A glutamate near the end of a helix marks this site on lipoate--protein ligase from a Candidatus Woesearchaeota archaeon, with a glutamine beside it and an aspartate in the loop beyond. The binder is an antibody Fv. All structures and binding outcomes here are computed, not measured.

Target: MNCIIHKVPNGKLLKVFLDVKEGRIDTIKITGDFFVHPEEAIEELEKHLCGVGIADIEQVVHAFFEQRDVEMVGLTEESLIQVLKDGSRT

Starting design: VH: EVKLVESGGGLVKPGGSLKLSCAASGFIFGVYSMSWVRQTPEKRLEWVVSIDVDDGSAYLDSVKGRFTVSRDNARNILYLQMTSLRSEDTAMYFCARLTRPKSVSNTNGNVWGAGTSVTVSS VL: DVLMTQTPLSLPVSLGDQASISCRSSQTLLHSNGKNHLDWFLQKPGQSPKLLIYKTSNRLSGVPDRFSGSGSGTDFTLKISRVEAEDLGVYYCFQLRELIITFGGGTKLEIK

In silico complex, binder last:
């Protein structure tokens, strides 16, 4: 299991636990001291990312947030996508 | 590059059936909710049905029990099976991916096809 | 069910005029995030509808600044400060709540 810790520019700490099997996300946990409302959104995103191919991560994250009214403070979609891509390449 | 192409429209008698198809390309189809929207001859837009990523659906009351939405995520196709058609169902039927942009530069968040024409007439 | 009423249904103008289109919903469109989820579409003749403004007042890139949206709760307005020929067509207000979508009845902007 890979753990990526990232300080979001002008933001908060992002900590991602990620395991990749056969080029797809097997397990994922997204944590940190950022704020997300509704609170369930991050757990729902984790479920949507399970089984996703590495090349598809960015589009899946964009699609998720395009279809939901989620507020994030201290975290951006771009930072989240970058950490997920970085964590999935090793 | 994001593209929706409808087909399957035509002329049909009242009580008849048609199945519309919408071929999607340029995006990961299976992660988006999709909708059918129709435009009447009076130029009124009317939402018909939406289907989410888990095949949950919601229908316009007047089409419930007569229309069925489905999706084939392997082939990137959205379907609308229409039965018991009425003259009031005459419209241009659009396939649409309707999301709300996150920024003013996100012009691809709302995608419409060109539509397929359905005419229900004796 | 959310009902959306647009007025006027037809809006004849001369080029250069200001145009104002009203949309009223039967339920508040204010979301818990403090933003009103009301969008505006334009359908030009022979084209599919295109989004102009989202969440009441946010113009998409490429939409001229003569378009402005305002309102809150149940009452919303689209204004065009100086109508040009390219602005003609049918305007629709729009809301999306869960899987359910409602369009207003449309306002045809046309030359006198």
């Amino acid at each position: 299991m890979n753990c990526i810790i990232h300080k979001v520019p002008n933001g908060k700490l992002l900590k991602v636990f990620l395991d990749v099997k056969e080029g797809r996300i097997d397990t994922i946990k997204i944590t940190g001291d950022f704020f997300v409302h509704p609170e369930e959104a991050i757990e729902e995103l984790e479920k949507h990312l399970c089984g996703v191919g590495i090349a598809d991560i960015e589009q899946v994250v964009h699609a998720f947030f395009e279809q939901r009214d989620v507020e994030m403070v201290g975290l951006t979609e771009e930072s989240l996508i970058q950490v997920l891509k970085d964590g999935s390449r090793t | 590059e994001v593209k929706l192409v409808e087909s399957g429209g035509g002329l049909v008698k009242p009580g008849g059936s048609l199945k519309l198809s919408c071929a999607a390309s340029g995006f990961i189809f299976g992660v988006y909710s999709m909708s059918w929207v129709r435009q009447t001859p009076e130029k009124r837009l009317e939402w018909v049905v939406s289907i989410d990523v888990d095949d949950g659906s919601a229908y316009l009351d007047s089409v419930k029990g007569r229309f069925t939405v489905s999706r084939d995520n392997a082939r990137n196709i959205l379907y609308l099976q229409m039965t018991s058609l009425r003259s009031e169902d005459t419209a241009m039927y659009f396939c649409a991916r309707l999301t709300r942009p996150k920024s003013v530069s996100n012009t691809n968040g709302n995608v419409w096809g060109a539509g397929t024409s359905v005419t229900v007439s004796s | 069910d959310v009902l959306m009423t647009q007025t006027p249904l037809s809006l004849p103008v001369s080029l250069g005029d200001q145009a104002s289109i009203s949309c009223r919903s039967s339920q508040t469109l204010l979301h818990s995030n403090g933003k009103n989820h009301l969008d505006w579409f334009l359908q030009k003749p022979g084209q599919s509808p295109k989004l102009l403004i989202y969440k009441t007042s946010n113009r998409l890139s490429g939409v001229p600044d003569r378009f402005s949206g305002s309102g809150s709760g149940t009452d919303f307005t689209l204004k065009i400060s100086r109508v040009e020929a390219e602005d003609l067509g049918v305007y629709y207000c729009f809301q999306l709540r869960e899987l359910i979508i409602t369009f207003g009845g449309g306002t045809k902007l046309e030359i006198k």

Numbering runs sequentially along each chain. Binder residues are labelled heavy or light, and unlabelled ones belong to the target. Each step is compared with the reference, the best design so far.

## Step 1

Our model estimates that tryptophan in place of heavy Phe27, with arginine in place of heavy Val31, diminishes binding. Either ring only grazes Gln59. The arginine keeps the backbone hydrogen bond to Gln67 but lies against Val60 instead of Ala63. A long, charged side chain may suit this nonpolar patch poorly.

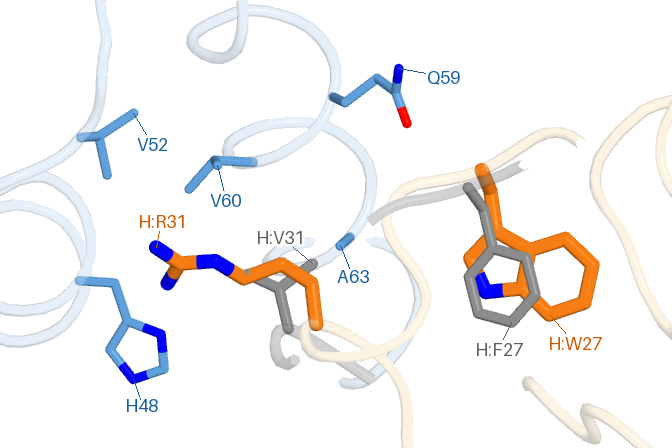
Heavy Trp27 and Arg31 near Gln59, Val60 and Ala63, with old side chains gray, new ones orange and target residues blue. In every panel, a dashed line is a polar contact in that particular model; the text counts only contacts that most of the models share.

## Step 2

The predicted outcome of threonine in place of heavy Val53 and tyrosines in place of light His37 and Leu60 is no real change in binding. The threonine settles against His48, while light position 37 loses its hydrogen bond to Asp69. Light Ser32 gains one to Asp69, perhaps compensating. Light position 60 has no steady contact either way.

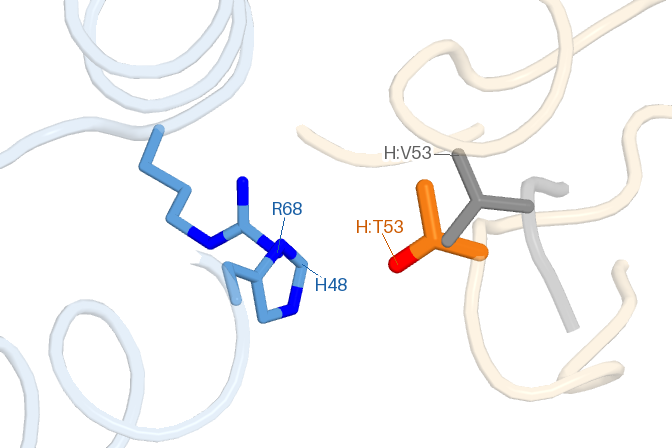
Threonine in place of heavy Val53, with His48 and Arg68.

## Step 3

If the binder takes on asparagine in place of heavy Ser33 and arginine in place of heavy Asn106, its engagement is predicted to be enhanced. The new asparagine keeps the backbone bond to Gln67 and also rests against it. Where heavy Asn106 hydrogen-bonded to Glu66, arginine forms salt bridges with Glu66 and Glu77 and bonds to His62. A positive charge plausibly suits this acidic patch, though neither swap is tested alone. Both enter the reference.

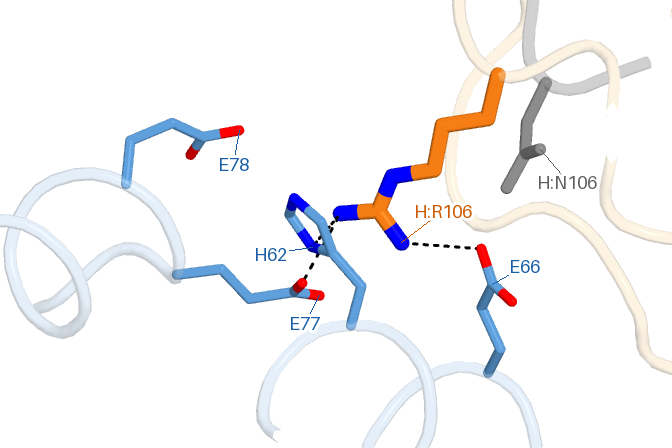
Arginine in place of heavy Asn106, with His62, Glu66 and Glu77.

## Step 4

The variant with leucine in place of heavy Asn33, histidine in place of heavy Val53 and asparagine in place of light His37 underperforms the reference in predicted binding. The histidine gains a hydrogen bond to His48, and the asparagine one to Asp69. However, leucine keeps only the backbone bond to Gln67, and heavy Tyr32 leaves Gln59. The lost packing may outweigh the new bonds.

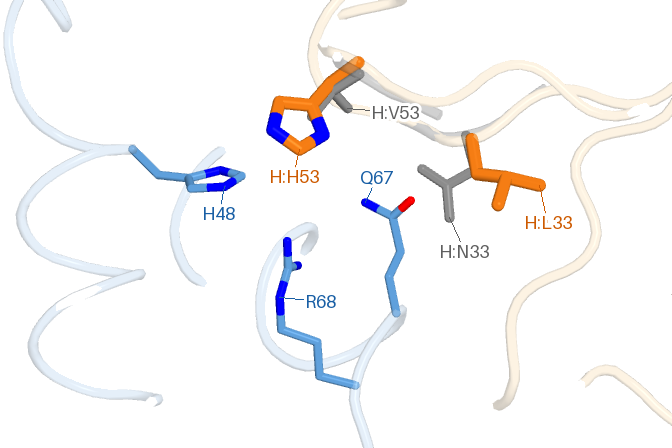
Heavy Leu33 and His53, with His48 and Gln67.

## Step 5

Our model estimates that leucine in place of heavy Arg100, with tyrosine in place of light His37, leaves binding about the same. Heavy position 100 bonds to Glu66 backbone to backbone, which leucine does as readily as arginine. The tyrosine finds no steady contact, but the histidine was by now only brushing Asp69.

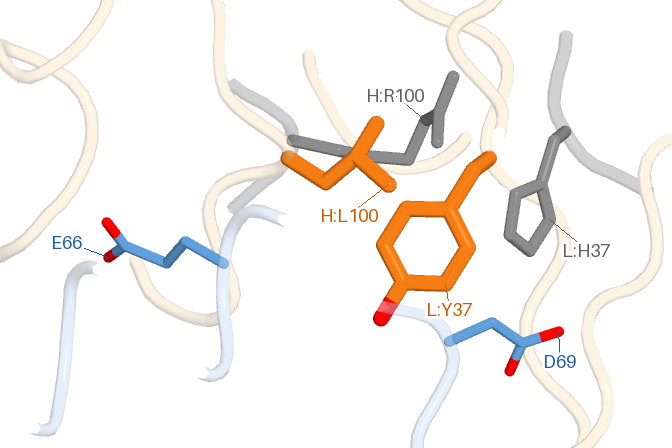
Heavy Leu100 and light Tyr37, with Glu66 and Asp69.

## Step 6

The expected outcome of valine in place of heavy Thr99 and glycine in place of light Asn33 is essentially unchanged binding. Valine lacks the hydroxyl and loses the hydrogen bond to Glu66, but its similar shape still fits against Glu66 and Gln67. Light position 33 trades a glancing contact with Asp69 for one with Glu71.

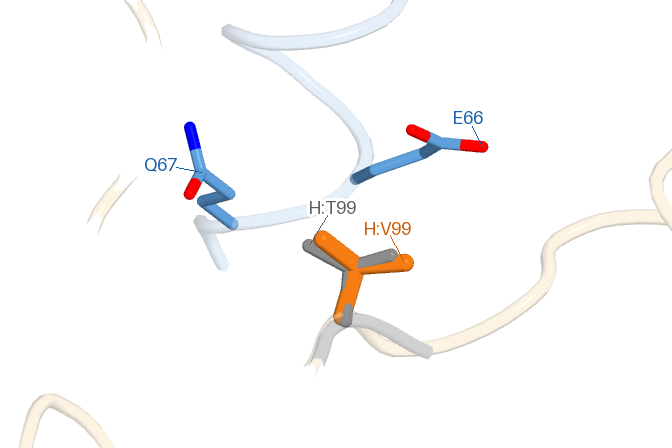
Valine in place of heavy Thr99, with Glu66 and Gln67.

## Step 7

With tyrosine in place of heavy Ile28 and serine in place of heavy Thr99, engagement is predicted to be impaired. The tyrosine adds Val52 and Val60 to the isoleucine's contacts with Asp56 and Gln59. Serine, however, loses both the Glu66 hydrogen bond and the Gln67 contact, and the backbone bond from heavy Arg100 to Glu66 goes too. Threonine's methyl group may help seat this loop.

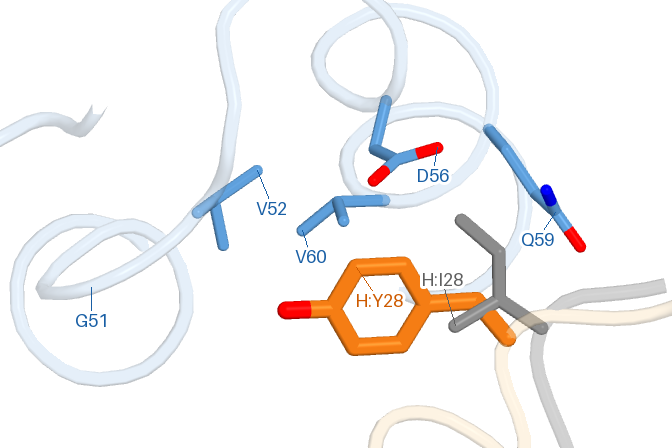
Tyrosine in place of heavy Ile28, with Val52, Asp56, Gln59 and Val60.

## Step 8

The variant with leucine in place of heavy Arg100, glycine in place of light Asn33 and tyrosine in place of light His37 outperforms the reference in modelled binding. The leucine keeps the backbone bond to Glu66, the glycine skims Glu71 and the tyrosine skims Asp69. Light His31 gains packing against Asp69, while heavy Thr99 leaves Gln67. Each swap has appeared in a neutral step, and the contacts do not explain their joint gain. All three carry forward.

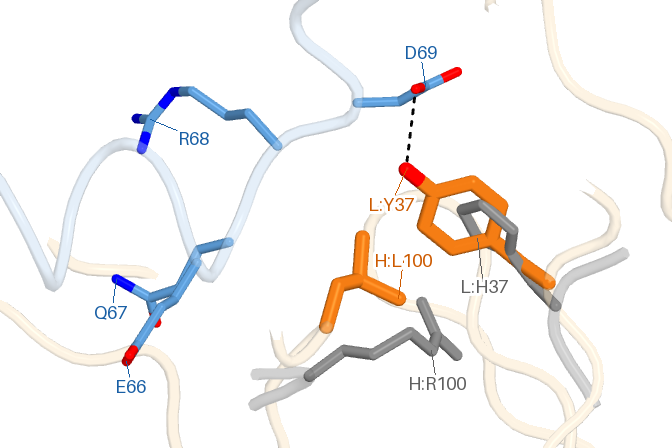
Heavy Leu100 and light Tyr37, with Glu66, Arg68 and Asp69.

## Step 9

Our model estimates that proline in place of heavy Tyr32, with aspartate in place of heavy Asn33, greatly diminishes binding. The old residues meet Ala63 and Gln67, but the variant cannot be placed reliably, so its contacts are unknown. Proline may distort CDR-H1, and aspartate brings negative charge toward an acidic surface.

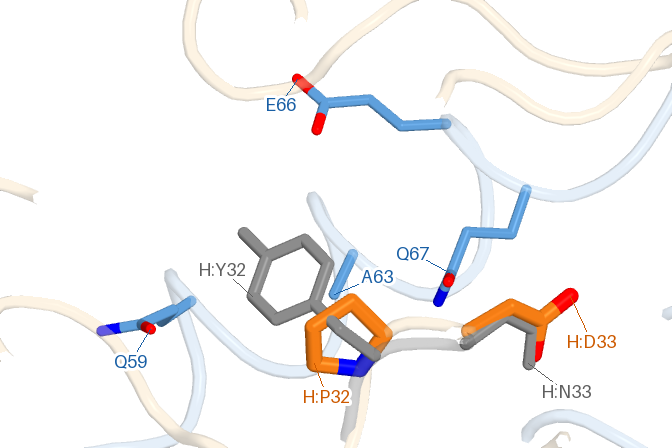
Heavy Pro32 and Asp33 laid onto the earlier design's pose, with Ala63, Glu66 and Gln67.

## Step 10

The predicted outcome of valine in place of heavy Phe27, leucine in place of heavy Thr99 and lysine in place of light Ser32 is a large loss of binding. Heavy position 27 still only grazes Gln59. The leucine reaches Gln67 as well as Glu66, but backbone bonds from heavy Leu100 to Glu66 and heavy Ile28 to Gln59 disappear. The lysine, despite its complementary charge, gives up serine's hydrogen bond to Asp69. Any of these losses could contribute.

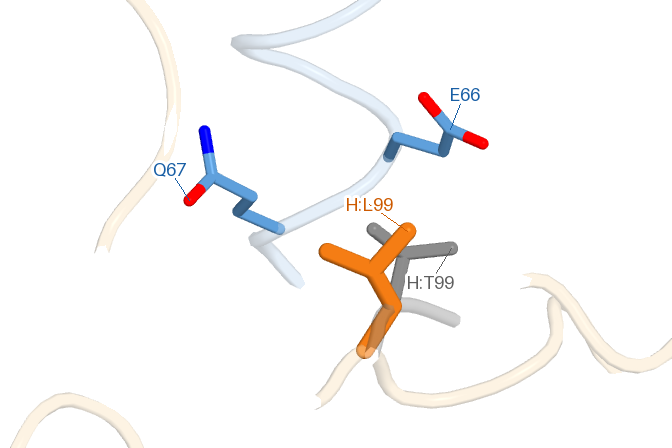
Leucine in place of heavy Thr99, with Glu66 and Gln67.

## Step 11

If the binder takes on tryptophan in place of heavy Tyr32 and glycine in place of light His31, its engagement is expected to be enhanced. Tyrosine rests on Ala63 alone, whereas the broader indole covers His62, Ala63, Glu66 and Gln67. Heavy Thr99 and Lys102 gain hydrogen bonds to Glu66, although heavy Arg106 loses its salt bridge there. Glycine surrenders histidine's bond and packing with Asp69, so tryptophan seems the likelier contributor, though it is not isolated. Both join the reference.

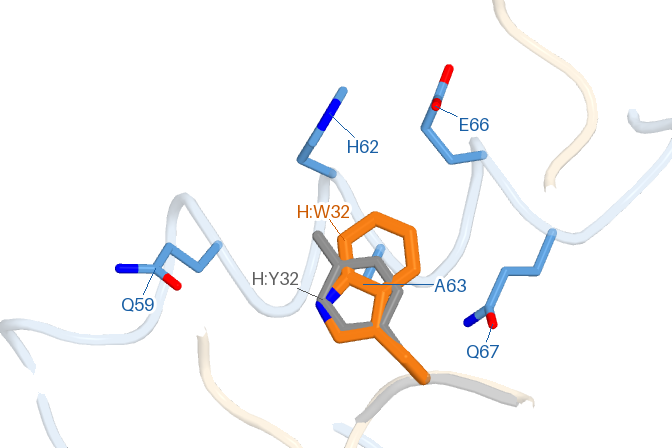
Tryptophan in place of heavy Tyr32, with His62, Ala63, Glu66 and Gln67.

## Step 12

The variant with aspartate in place of heavy Asn33, serine in place of heavy Gly109 and glutamine in place of light Gly31 falls far below the reference in predicted binding. Aspartate keeps the backbone bond to Gln67 but no longer rests against it, and glutamine finds no steady partner. Serine gains a hydrogen bond to Glu66, while heavy Thr99 and Lys102 lose theirs. The aspartate also features in step 9, which suggests its charge is unwelcome.

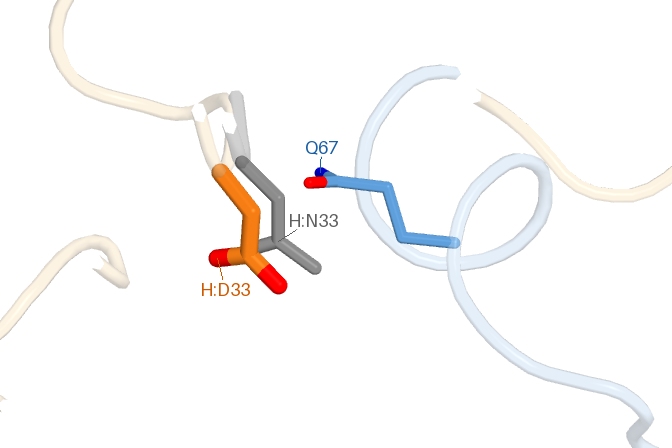
Aspartate in place of heavy Asn33, with Gln67.

## Step 13

Our model estimates that valine in place of heavy Thr99, with proline in place of heavy Val104, makes little difference to binding. Valine again stays against Glu66 without the hydrogen bond, so shape seems to matter more than the hydroxyl. Heavy position 104 has no steady contact before or after.

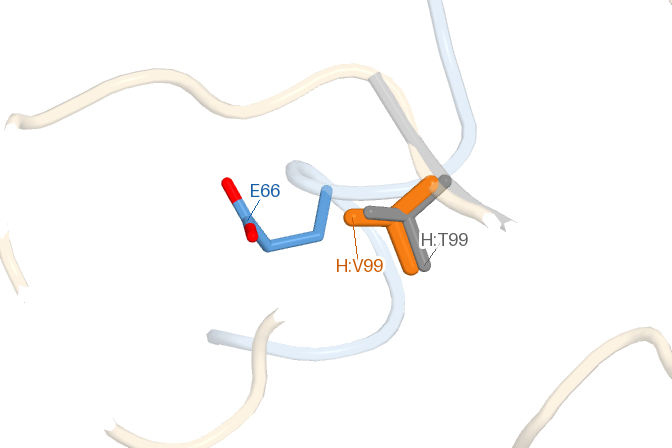
Valine in place of heavy Thr99, with Glu66.

## Step 14

The computed outcome of tyrosine in place of heavy Phe27 and leucine in place of heavy Thr99 is a steep loss of binding. Either ring just brushes Gln59. Leucine loses threonine's hydrogen bond and close fit to Glu66, and new salt bridges from heavy Arg106 to Glu77 and Glu78 do not compensate. Leucine may be too long here, but both steps containing it also replace heavy Phe27, so the blame is uncertain.

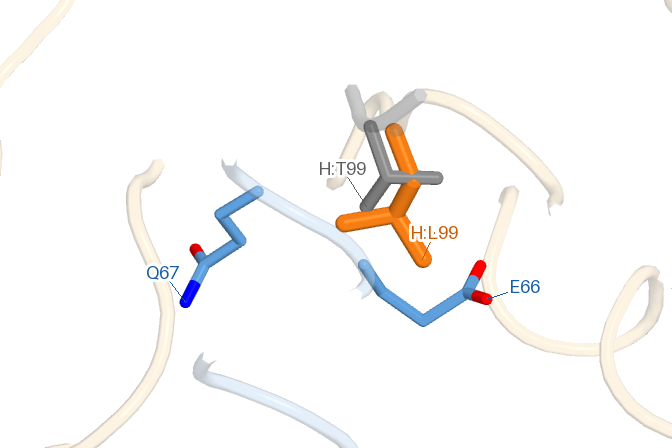
Leucine in place of heavy Thr99, with Glu66 and Gln67.

## Step 15

With lysine in place of heavy Ser105 and methionine in place of light Leu96, engagement is predicted to be preserved. Neither position holds a steady target contact before or after, which probably explains why the added charge brings no benefit.

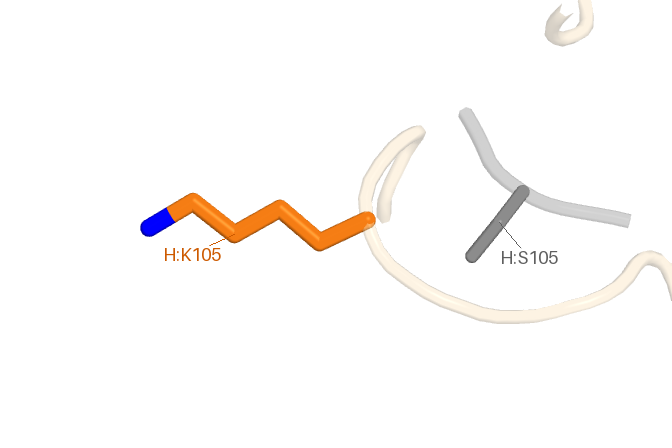
Lysine in place of heavy Ser105, with the old binder laid onto the new pose and no target residue near enough to draw.

## Step 16

The variant with isoleucine in place of heavy Val31, arginine in place of heavy Gly109 and asparagine in place of light Gly31 underperforms the reference in modelled binding. Isoleucine adds Gln59 and Val60 to valine's Ala63 contact, but heavy Trp32 leaves His62. Arginine loses glycine's faint contact with Glu66. Asparagine bonds to Asp69 while light Ser32 stops doing so. The larger side chains may displace useful neighbours.

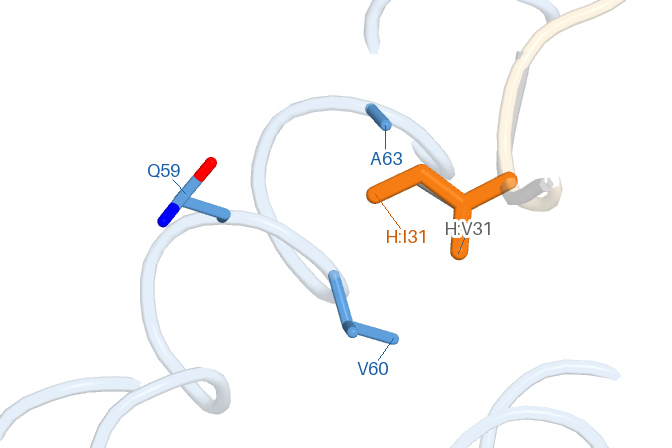
Isoleucine in place of heavy Val31, with Gln59, Val60 and Ala63.

## The final design

The best design comes from step 11, with a confidently modelled interface and predicted binding far better than the start. It carries heavy Trp32, Asn33, Leu100 and Arg106, and light Gly31, Gly33 and Tyr37.

Final design: VH: EVKLVESGGGLVKPGGSLKLSCAASGFIFGVWNMSWVRQTPEKRLEWVVSIDVDDGSAYLDSVKGRFTVSRDNARNILYLQMTSLRSEDTAMYFCARLTLPKSVSRTNGNVWGAGTSVTVSS VL: DVLMTQTPLSLPVSLGDQASISCRSSQTLLGSGGKNYLDWFLQKPGQSPKLLIYKTSNRLSGVPDRFSGSGSGTDFTLKISRVEAEDLGVYYCFQLRELIITFGGGTKLEIK

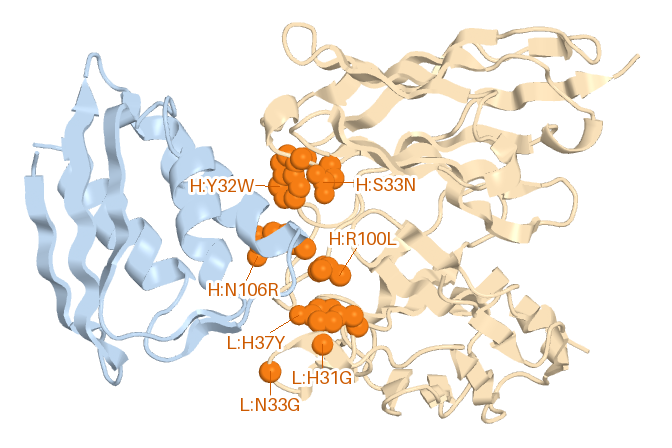
The final complex, with the target pale blue, the binder pale orange and side chains that differ from the start as orange spheres.

## What the target wants

The predictions favor a heavy chain fitted closely around Glu66 and Gln67. In CDR-H1, that means aliphatic heavy Ile28 against Asp56 and Gln59, compact heavy Val31 on Ala63, a broad aromatic at heavy 32 and neutral, polar asparagine at heavy 33. In CDR-H3, they favor a small beta-branched residue, threonine or valine, at heavy 99. Heavy Leu100 and Lys102 hold Glu66 through their backbones and also meet Arg68. Heavy Arg106 arrives with a predicted gain but is not a main contact in the final model. On the light chain, the hydroxyl-bearing Ser32 and Tyr37 hydrogen-bond to Asp69.

The predictions argue against aspartate at heavy 33, proline at heavy 32, leucine or serine at heavy 99, larger residues at heavy 31 or 109, and replacing heavy Phe27. Each was tried only alongside other swaps, so these cautions are inferences. Extra contacts at the edge of the site do not appear to repay a looser hold on Glu66 and Gln67.